Reshaping a nanobody against a putative Se/S carrier protein

The starting design is a 113-residue nanobody for which modelling finds no convincing way to sit on its target, a putative Se/S carrier protein-like domain-containing protein from a Bacillota bacterium. All structures and binding effects here are computed, and none is measured.

Target sequence: MYILMTFDSTHYALAAETILLEAKLSPDIQPTPRELSASCGLAIAIPLAEREQAKQLLQQNSISYRAIYRVSWADESRRERSYEEE

Starting nanobody: DVQLQASGGGSVQAGGSLRLSCVASQNLDDDTVEGWYRQVPGSQRERVALIVQDLKFYAGSVEGRFTISRDNAKNSIYLQMNNLKPEDSAVYYCRATNTGTYWGQGTQVTVSS

Predicted structure:
Amino acid sequence: MYILMTFDSTHYALAAETILLEAKLSPDIQPTPRELSASCGLAIAIPLAEREQAKQLLQQNSISYRAIYRVSWADESRRERSYEEE
Amino acid sequence: DVQLQASGGGSVQAGGSLRLSCVASQNLDDDTVEGWYRQVPGSQRERVALIVQDLKFYAGSVEGRFTISRDNAKNSIYLQMNNLKPEDSAVYYCRATNTGTYWGQGTQVTVSS
């Protein structure tokens, strides 16, 4: 299980990655899943344990994100993901 | 899983050029986000360039000087680095992300003034 942040533009996604890396968190830039809104092609995966610090850092730096999802596997085979918007 | 092999680093004088290559062990689909990051000892890894499908993104410090490209027939991405500066000296890592995230082992670039 991990957190996926989506953005309204690639500018916000790239700025977010920079800020989170500077704070020594573990952001992982990914293509936005096609199942979700496609306003921006880049999303950021964050370990669940880092969720609150990541949100605070983006807020403190005025970096907007569009949505946050909790991501898990839909079955034991790990072939399909489940996205739950927070 | 996917293995990435980076090459093409070396030493060059300021103003010079280098071309980095990164070969994947298998085909990656068009939705894969691929790119180059760099790291100077004591600092964290920073993004240099990304490519997904036909879209390319660059760090401001390298825009206009570096070009990322992809050759799907060779399972490769490249970074053409022109007008190199001493501050470009770093270990360069290639990265690919789809359902998983994969990193190359790195290739050293050293630019002397």
């Amino acid at each position: 299980m991990y957190i996926l942040m989506t953005f309204d533009s690639t500018h916000y996604a790239l700025a977010a990655e920079t800020i989170l890396l500077e704070a020594k968190l573990s952001p992982d830039i990914q293509p936005t899943p096609r199942e979700l809104s496609a306003s921006c092609g880049l999303a950021i995966a964050i370990p669940l344990a880092e969720r609150e610090q990541a949100k605070q850092l983006l807020q403190q730096n005025s970096i907007s994100y569009r949505a946050i999802y909790r991501v898990s596997w839909a079955d034991e085979s790990r072939r399909e993901r489940s996205y739950e918007e927070e | 899983d996917v293995q990435l092999q980076a090459s093409g680093g070396g030493s060059v004088q300021a103003g010079g050029s280098l071309r980095l290559s990164c070969v994947a062990s298998q085909n990656l689909d068009d939705d894969t986000v691929e790119g180059w990051y760099r790291q100077v000892p004591g600092s964290q890894r920073e993004r240099v360039a990304l490519i997904v499908q036909d879209l390319k993104f660059y760090a401001g410090s390298v825009e206009g000087r570096f070009t990322i490209s992809r050759d799907n027939a060779k399972n490769s991405i490249y970074l053409q680095m022109n007008n190199l500066k001493p501050e470009d000296s770093a270990v360069y890592y290639c990265r690919a992300t789809n359902t998983g995230t994969y990193w190359g082992q790195g290739t050293q670039v050293t630019v002397s003034s």

Residues are numbered sequentially along each chain, without an antibody numbering scheme. Each design mutates the best one so far, called the template, and is compared with it.

Does F57M, in the binder's CDR2, represent an improvement in predicted binding?

Result: No, a regression. Neither the aromatic phenylalanine nor the flexible methionine gives a reliable pose, so contacts cannot explain the difference. The starting design remains the template.

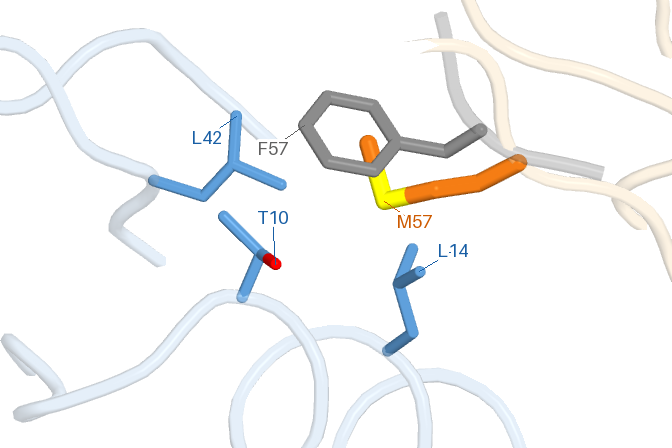
F57M near target Thr10, Leu14 and Leu42, with the old side chain gray, the new one orange and target residues blue. The close-ups each come from a single predicted structure, whose polar contacts are dashed; some don't hold up in repeat predictions, and the text doesn't count them.

How does V52F, also in CDR2, affect the computed favourability of binding?

Result: It goes up sharply. With Val52 the binder has no settled position, whereas Phe52 rests against target Pro31, Gly41 and Leu42. A broad ring probably suits this nonpolar patch, where glycine's lack of a side chain allows a close approach. V52F enters the template.

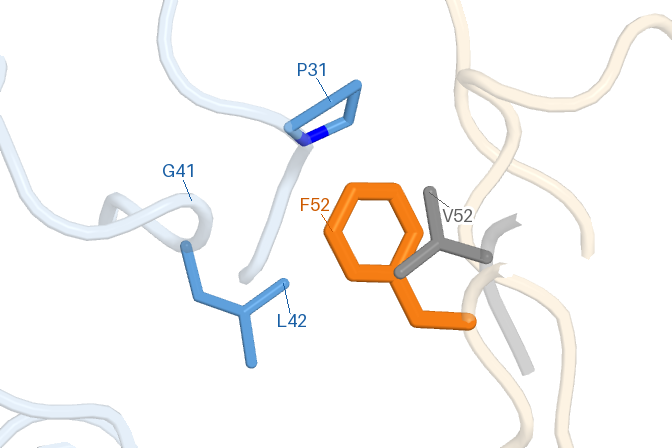
V52F with target Pro31, Gly41 and Leu42.

Quick question: does F57Y make the binder bind better in the model?

Result: Yes, predicted binding goes up. Binder Phe57 lies against Thr10 and Leu14 in a target helix, and Tyr57 does the same. The added hydroxyl may suit a partly exposed position, but no new contact accounts for the gain. F57Y is kept.

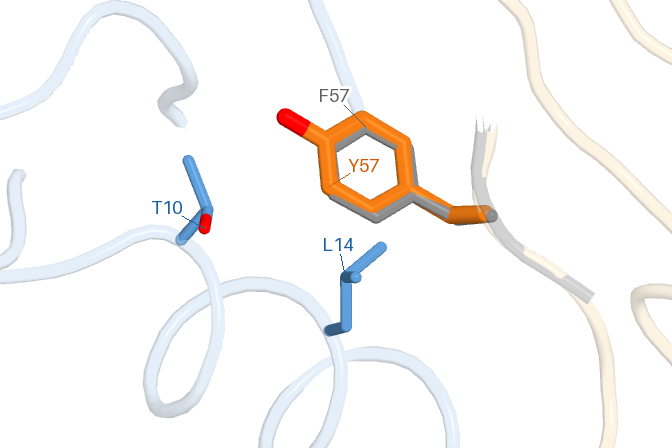
F57Y with target Thr10 and Leu14.

Is Y57T + R95Y, spanning CDR2 and CDR3, predicted to bind more tightly than the template?

Result: No, modelled binding is far weaker. Binder Thr57 keeps target Leu14 but loses Thr10. Binder Arg95 forms a salt bridge with target Asp28, packs against Ile29 and hydrogen-bonds to its backbone; neutral Tyr95 retains only the hydrogen bond.

In the binder's framework, Gln44 loses its packing with target Leu21 and Glu22, and Arg47 its packing with Glu17, although binder Val33 gains target Leu42. Losing the ring or the charge could be costly, and this design cannot separate them. Both mutations are dropped.

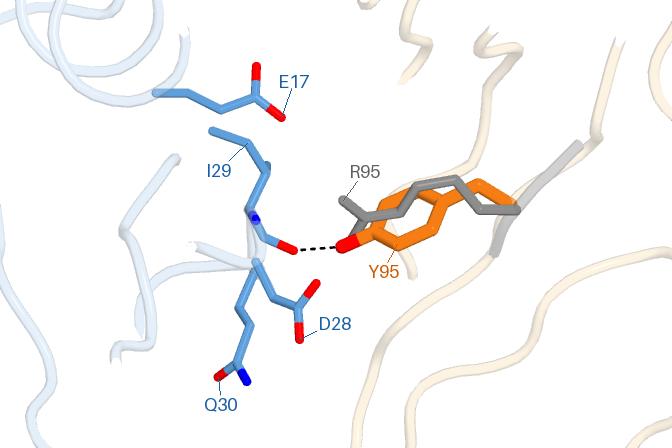
R95Y with target Glu17, Asp28, Ile29 and Gln30.

Statement: N98G, in CDR3, would impair predicted recognition of the target. True?

Result: Not true; computed recognition stays steady. Binder Asn98 only grazes target Pro31, as does Gly98, so the amide seems to contribute little. Binder Val33 picks up target Leu42 without evident benefit. The template keeps Asn98.

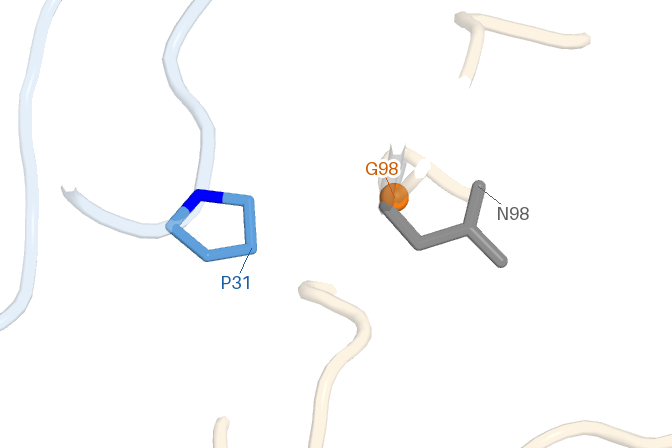
N98G with target Pro31.

Would you expect V33F + T99D, in CDR1 and CDR3, to loosen the binder's hold?

Result: Yes, the predicted hold loosens greatly. Binder Val33 contacts target Gln30 and Pro31, while the larger Phe33 meets Ile29, Pro31 and Leu42. Binder Thr99 has a backbone hydrogen bond to target Arg81, but Asp99 scarcely reaches that residue despite their opposite charges.

Binder Tyr57 gains a hydrogen bond to target Thr10, yet framework Tyr37 loses its hydrogen bond and packing with target Glu17, and binder Gln44 leaves target Leu21. The binder may be shifting to fit the ring, though either mutation could be responsible. Neither is kept.

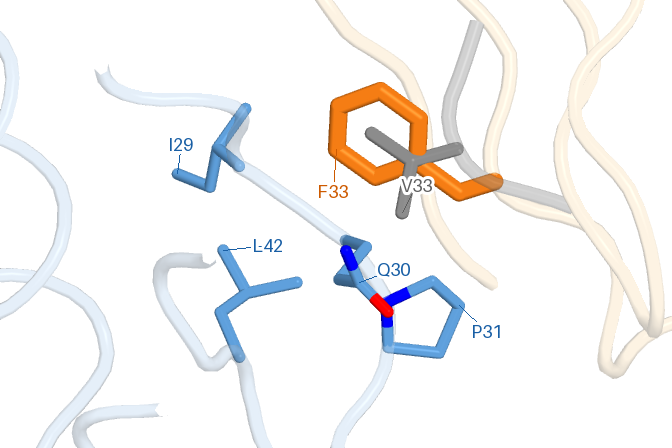
V33F with target Ile29, Gln30, Pro31 and Leu42.

Does the F52I variant improve on the template's predicted binding?

Result: No, it is a step back. Binder Phe52 covers target Pro31, Gly41 and Leu42, while Ile52 merely brushes Leu42. Hydrophobicity alone appears insufficient without the ring's reach and flat face. Phe52 stays.

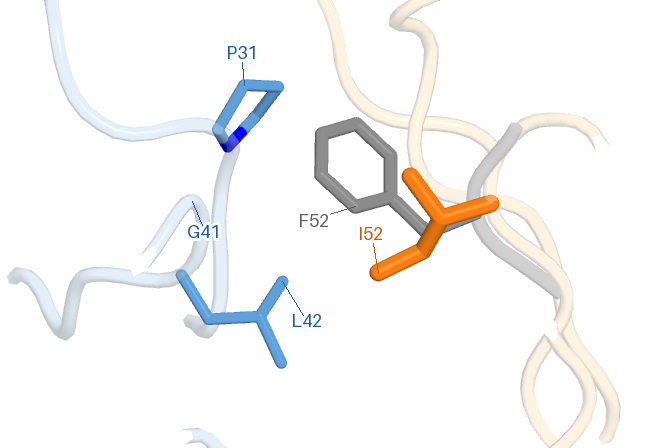
F52I with target Pro31, Gly41 and Leu42.

What does D54G + T97S, in CDR2 and CDR3, do to the computed favourability of binding?

Result: It goes up. Binder position 54 has no lasting target contact as aspartate or glycine, and Ser97 lies against target Gln30 just as Thr97 does. Binder Val33 adds target Leu42, but that also happens with N98G, to no advantage. Glycine might relax CDR2, or serine might fit more easily, so neither can take the credit alone. Both join the template.

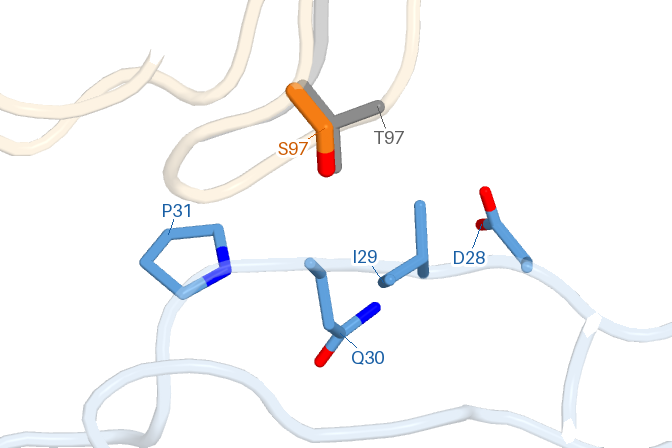
T97S with target Asp28, Ile29, Gln30 and Pro31.

Does Q53R, in CDR2, make the modelled binding better?

Result: No, predicted binding stays about the same. Neither Gln53 nor Arg53 of the binder engages the target consistently, so the added positive charge presumably finds no partner. The template is unchanged.

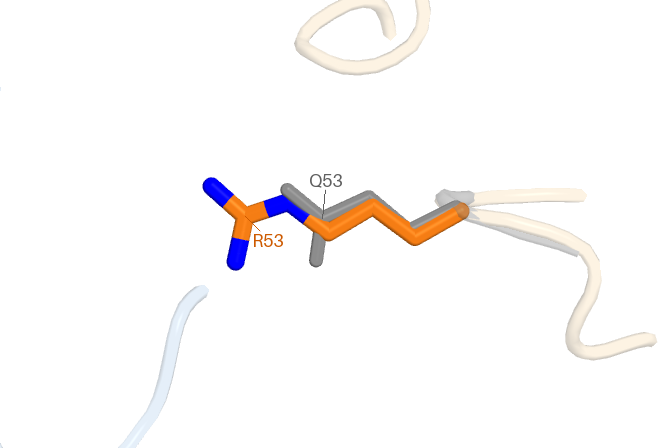
Q53R, with no target residue close enough to be drawn.

Is the Y57I variant expected to bind more tightly than the template?

Result: No, computed binding is weaker. Binder Tyr57 spans target Thr10 and Leu14, whereas Ile57, like Thr57 earlier, reaches only Leu14. These short, branched side chains seem unable to cover both turns of the helix. Tyr57 is retained.

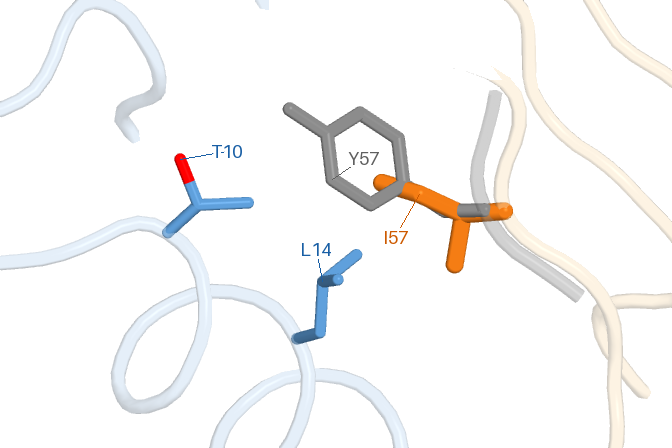
Y57I with target Thr10 and Leu14.

Statement: K56T, in CDR2, would impair modelled recognition. True?

Result: Not true; predicted recognition holds level. Binder position 56 makes no stable target contact with either side chain, which probably explains why removing lysine's charge and length matters little. The mutation is not carried forward.

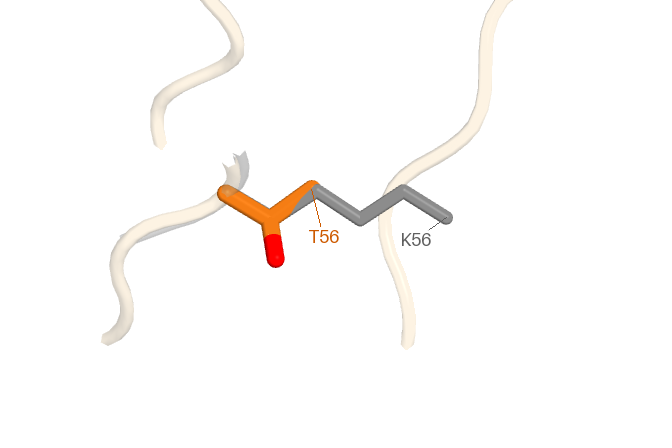
K56T, with no target residue near enough to be shown.

Would you expect V33F + S97V to loosen the hold on the target?

Result: Yes, the modelled hold is much looser. Binder Phe33 keeps valine's contacts with target Gln30, Pro31 and Leu42 and adds Ile29. At binder position 97, valine trades serine's contact with target Gln30 for Pro31.

Binder Gln44 gains a hydrogen bond to the backbone of target Leu25, and binder Tyr57 one to target Thr10. However, binder Tyr37 again loses target Glu17, and binder Arg47 loses its hydrogen bond to the target's Leu14 backbone. Both Phe33 designs disturb the framework's contacts with the helix, which suggests crowding, although Phe33 is never tested alone. The template stands.

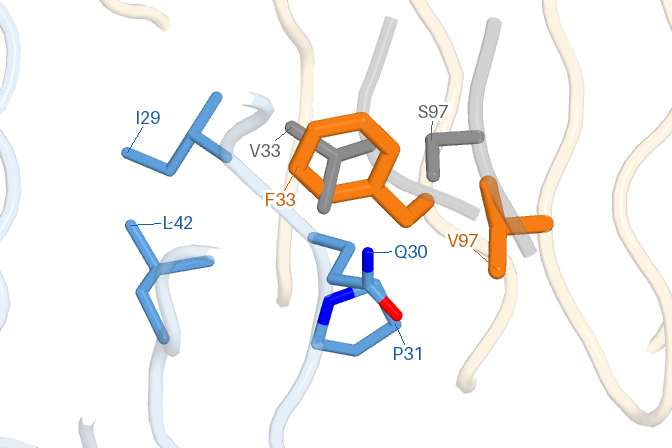
V33F + S97V with target Ile29, Gln30, Pro31 and Leu42.

Does N98G represent a predicted improvement now that the template carries Gly54 and Ser97?

Result: No, computed binding is neither better nor worse. Binder residue 98 again just skims target Pro31 in either form, consistent with a place at the interface's edge. Asn98 remains.

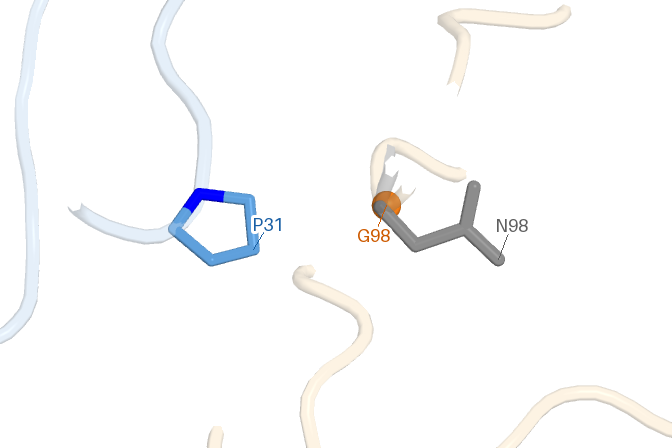
N98G beside target Pro31.

How is the computed favourability of binding affected by S97M?

Result: It falls steeply. Binder Ser97 sits against target Gln30, but with Met97 the model no longer places the binder reliably. The long side chain may not fit where serine and threonine do, though there are no dependable contacts to confirm this. Ser97 is kept.

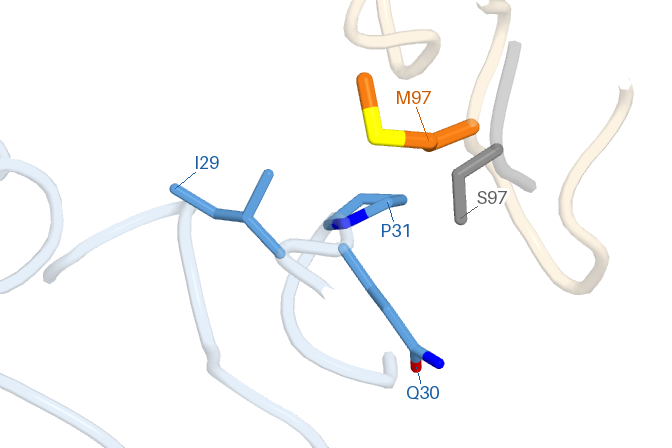
S97M with target Ile29, Gln30 and Pro31.

Quick question: does F52E give better predicted binding?

Result: No, it is predicted to bind worse. Binder Glu52 gives up the ring's packing on target Pro31, Gly41 and Leu42, leaving a faint touch on Leu42. A carboxylate is probably a poor match for this nonpolar surface. Binder Ser97 gains a hydrogen bond to the target's Ile29 backbone, but it and binder Val33 both lose target Gln30. The mutation is discarded.

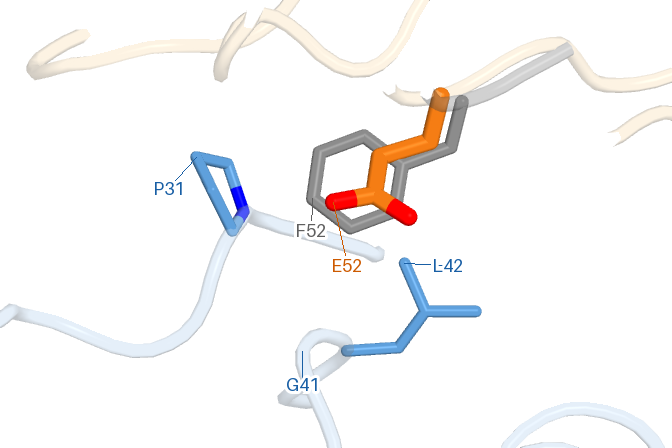
F52E with target Pro31, Gly41 and Leu42.

Is F52Y + Y57I predicted to bind more tightly than the template?

Result: No, modelled binding is weaker. Binder Tyr52 keeps target Pro31 and Leu42 but loses Gly41. Binder Ile57 again holds target Leu14 without Thr10, and binder Val33 loses target Leu42. Since Y57I alone lowers predicted binding, the effect of the hydroxyl at 52 remains uncertain. Neither mutation is adopted.

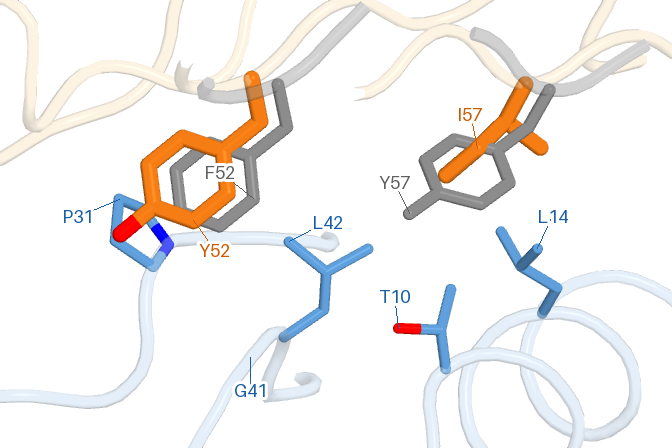
F52Y + Y57I with target Thr10, Leu14, Pro31, Gly41 and Leu42.

The best design overall is V52F + D54G + F57Y + T97S. It has a confidently modelled interface and far better predicted binding than the start.

Final nanobody: DVQLQASGGGSVQAGGSLRLSCVASQNLDDDTVEGWYRQVPGSQRERVALIFQGLKYYAGSVEGRFTISRDNAKNSIYLQMNNLKPEDSAVYYCRASNTGTYWGQGTQVTVSS

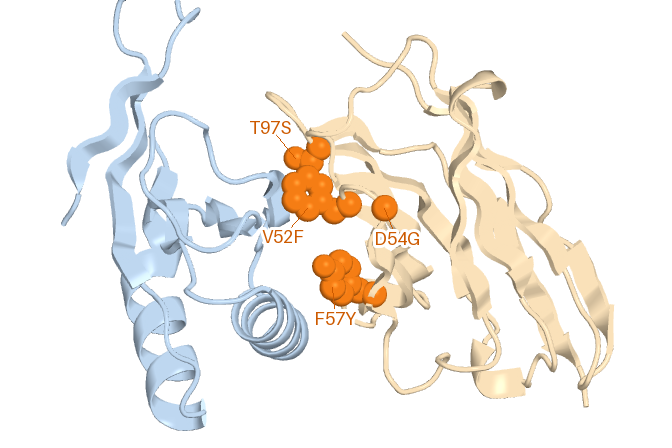
The final complex, with the target pale blue, the binder pale orange and side chains that differ from the start as orange spheres.

The predictions favor two aromatic anchors on the binder: Phe52 over target Pro31, Gly41 and Leu42, and Tyr57 across target Thr10 and Leu14. They favor compact residues along the target's strand, with binder Val33 against Gln30 and Pro31 and binder Ser97 against Gln30. Ser97's benefit is seen only together with Gly54.

Polar contacts complete the modelled interface. Binder Arg95 pairs with target Asp28, binder Arg47 with target Glu17, and binder Asp31 with target Arg34. Binder Tyr37, Thr99 and Thr101 hydrogen-bond to target Glu17, Arg81 and Asp28, respectively. These look worth preserving, though none is tested singly.

Binder positions 53, 56 and 98 tolerate the substitutions tried. The predictions argue against replacing either aromatic anchor with a nonaromatic side chain, against a long side chain at 97 and, less certainly, against a bulky ring at 33 or removing the charge at 95.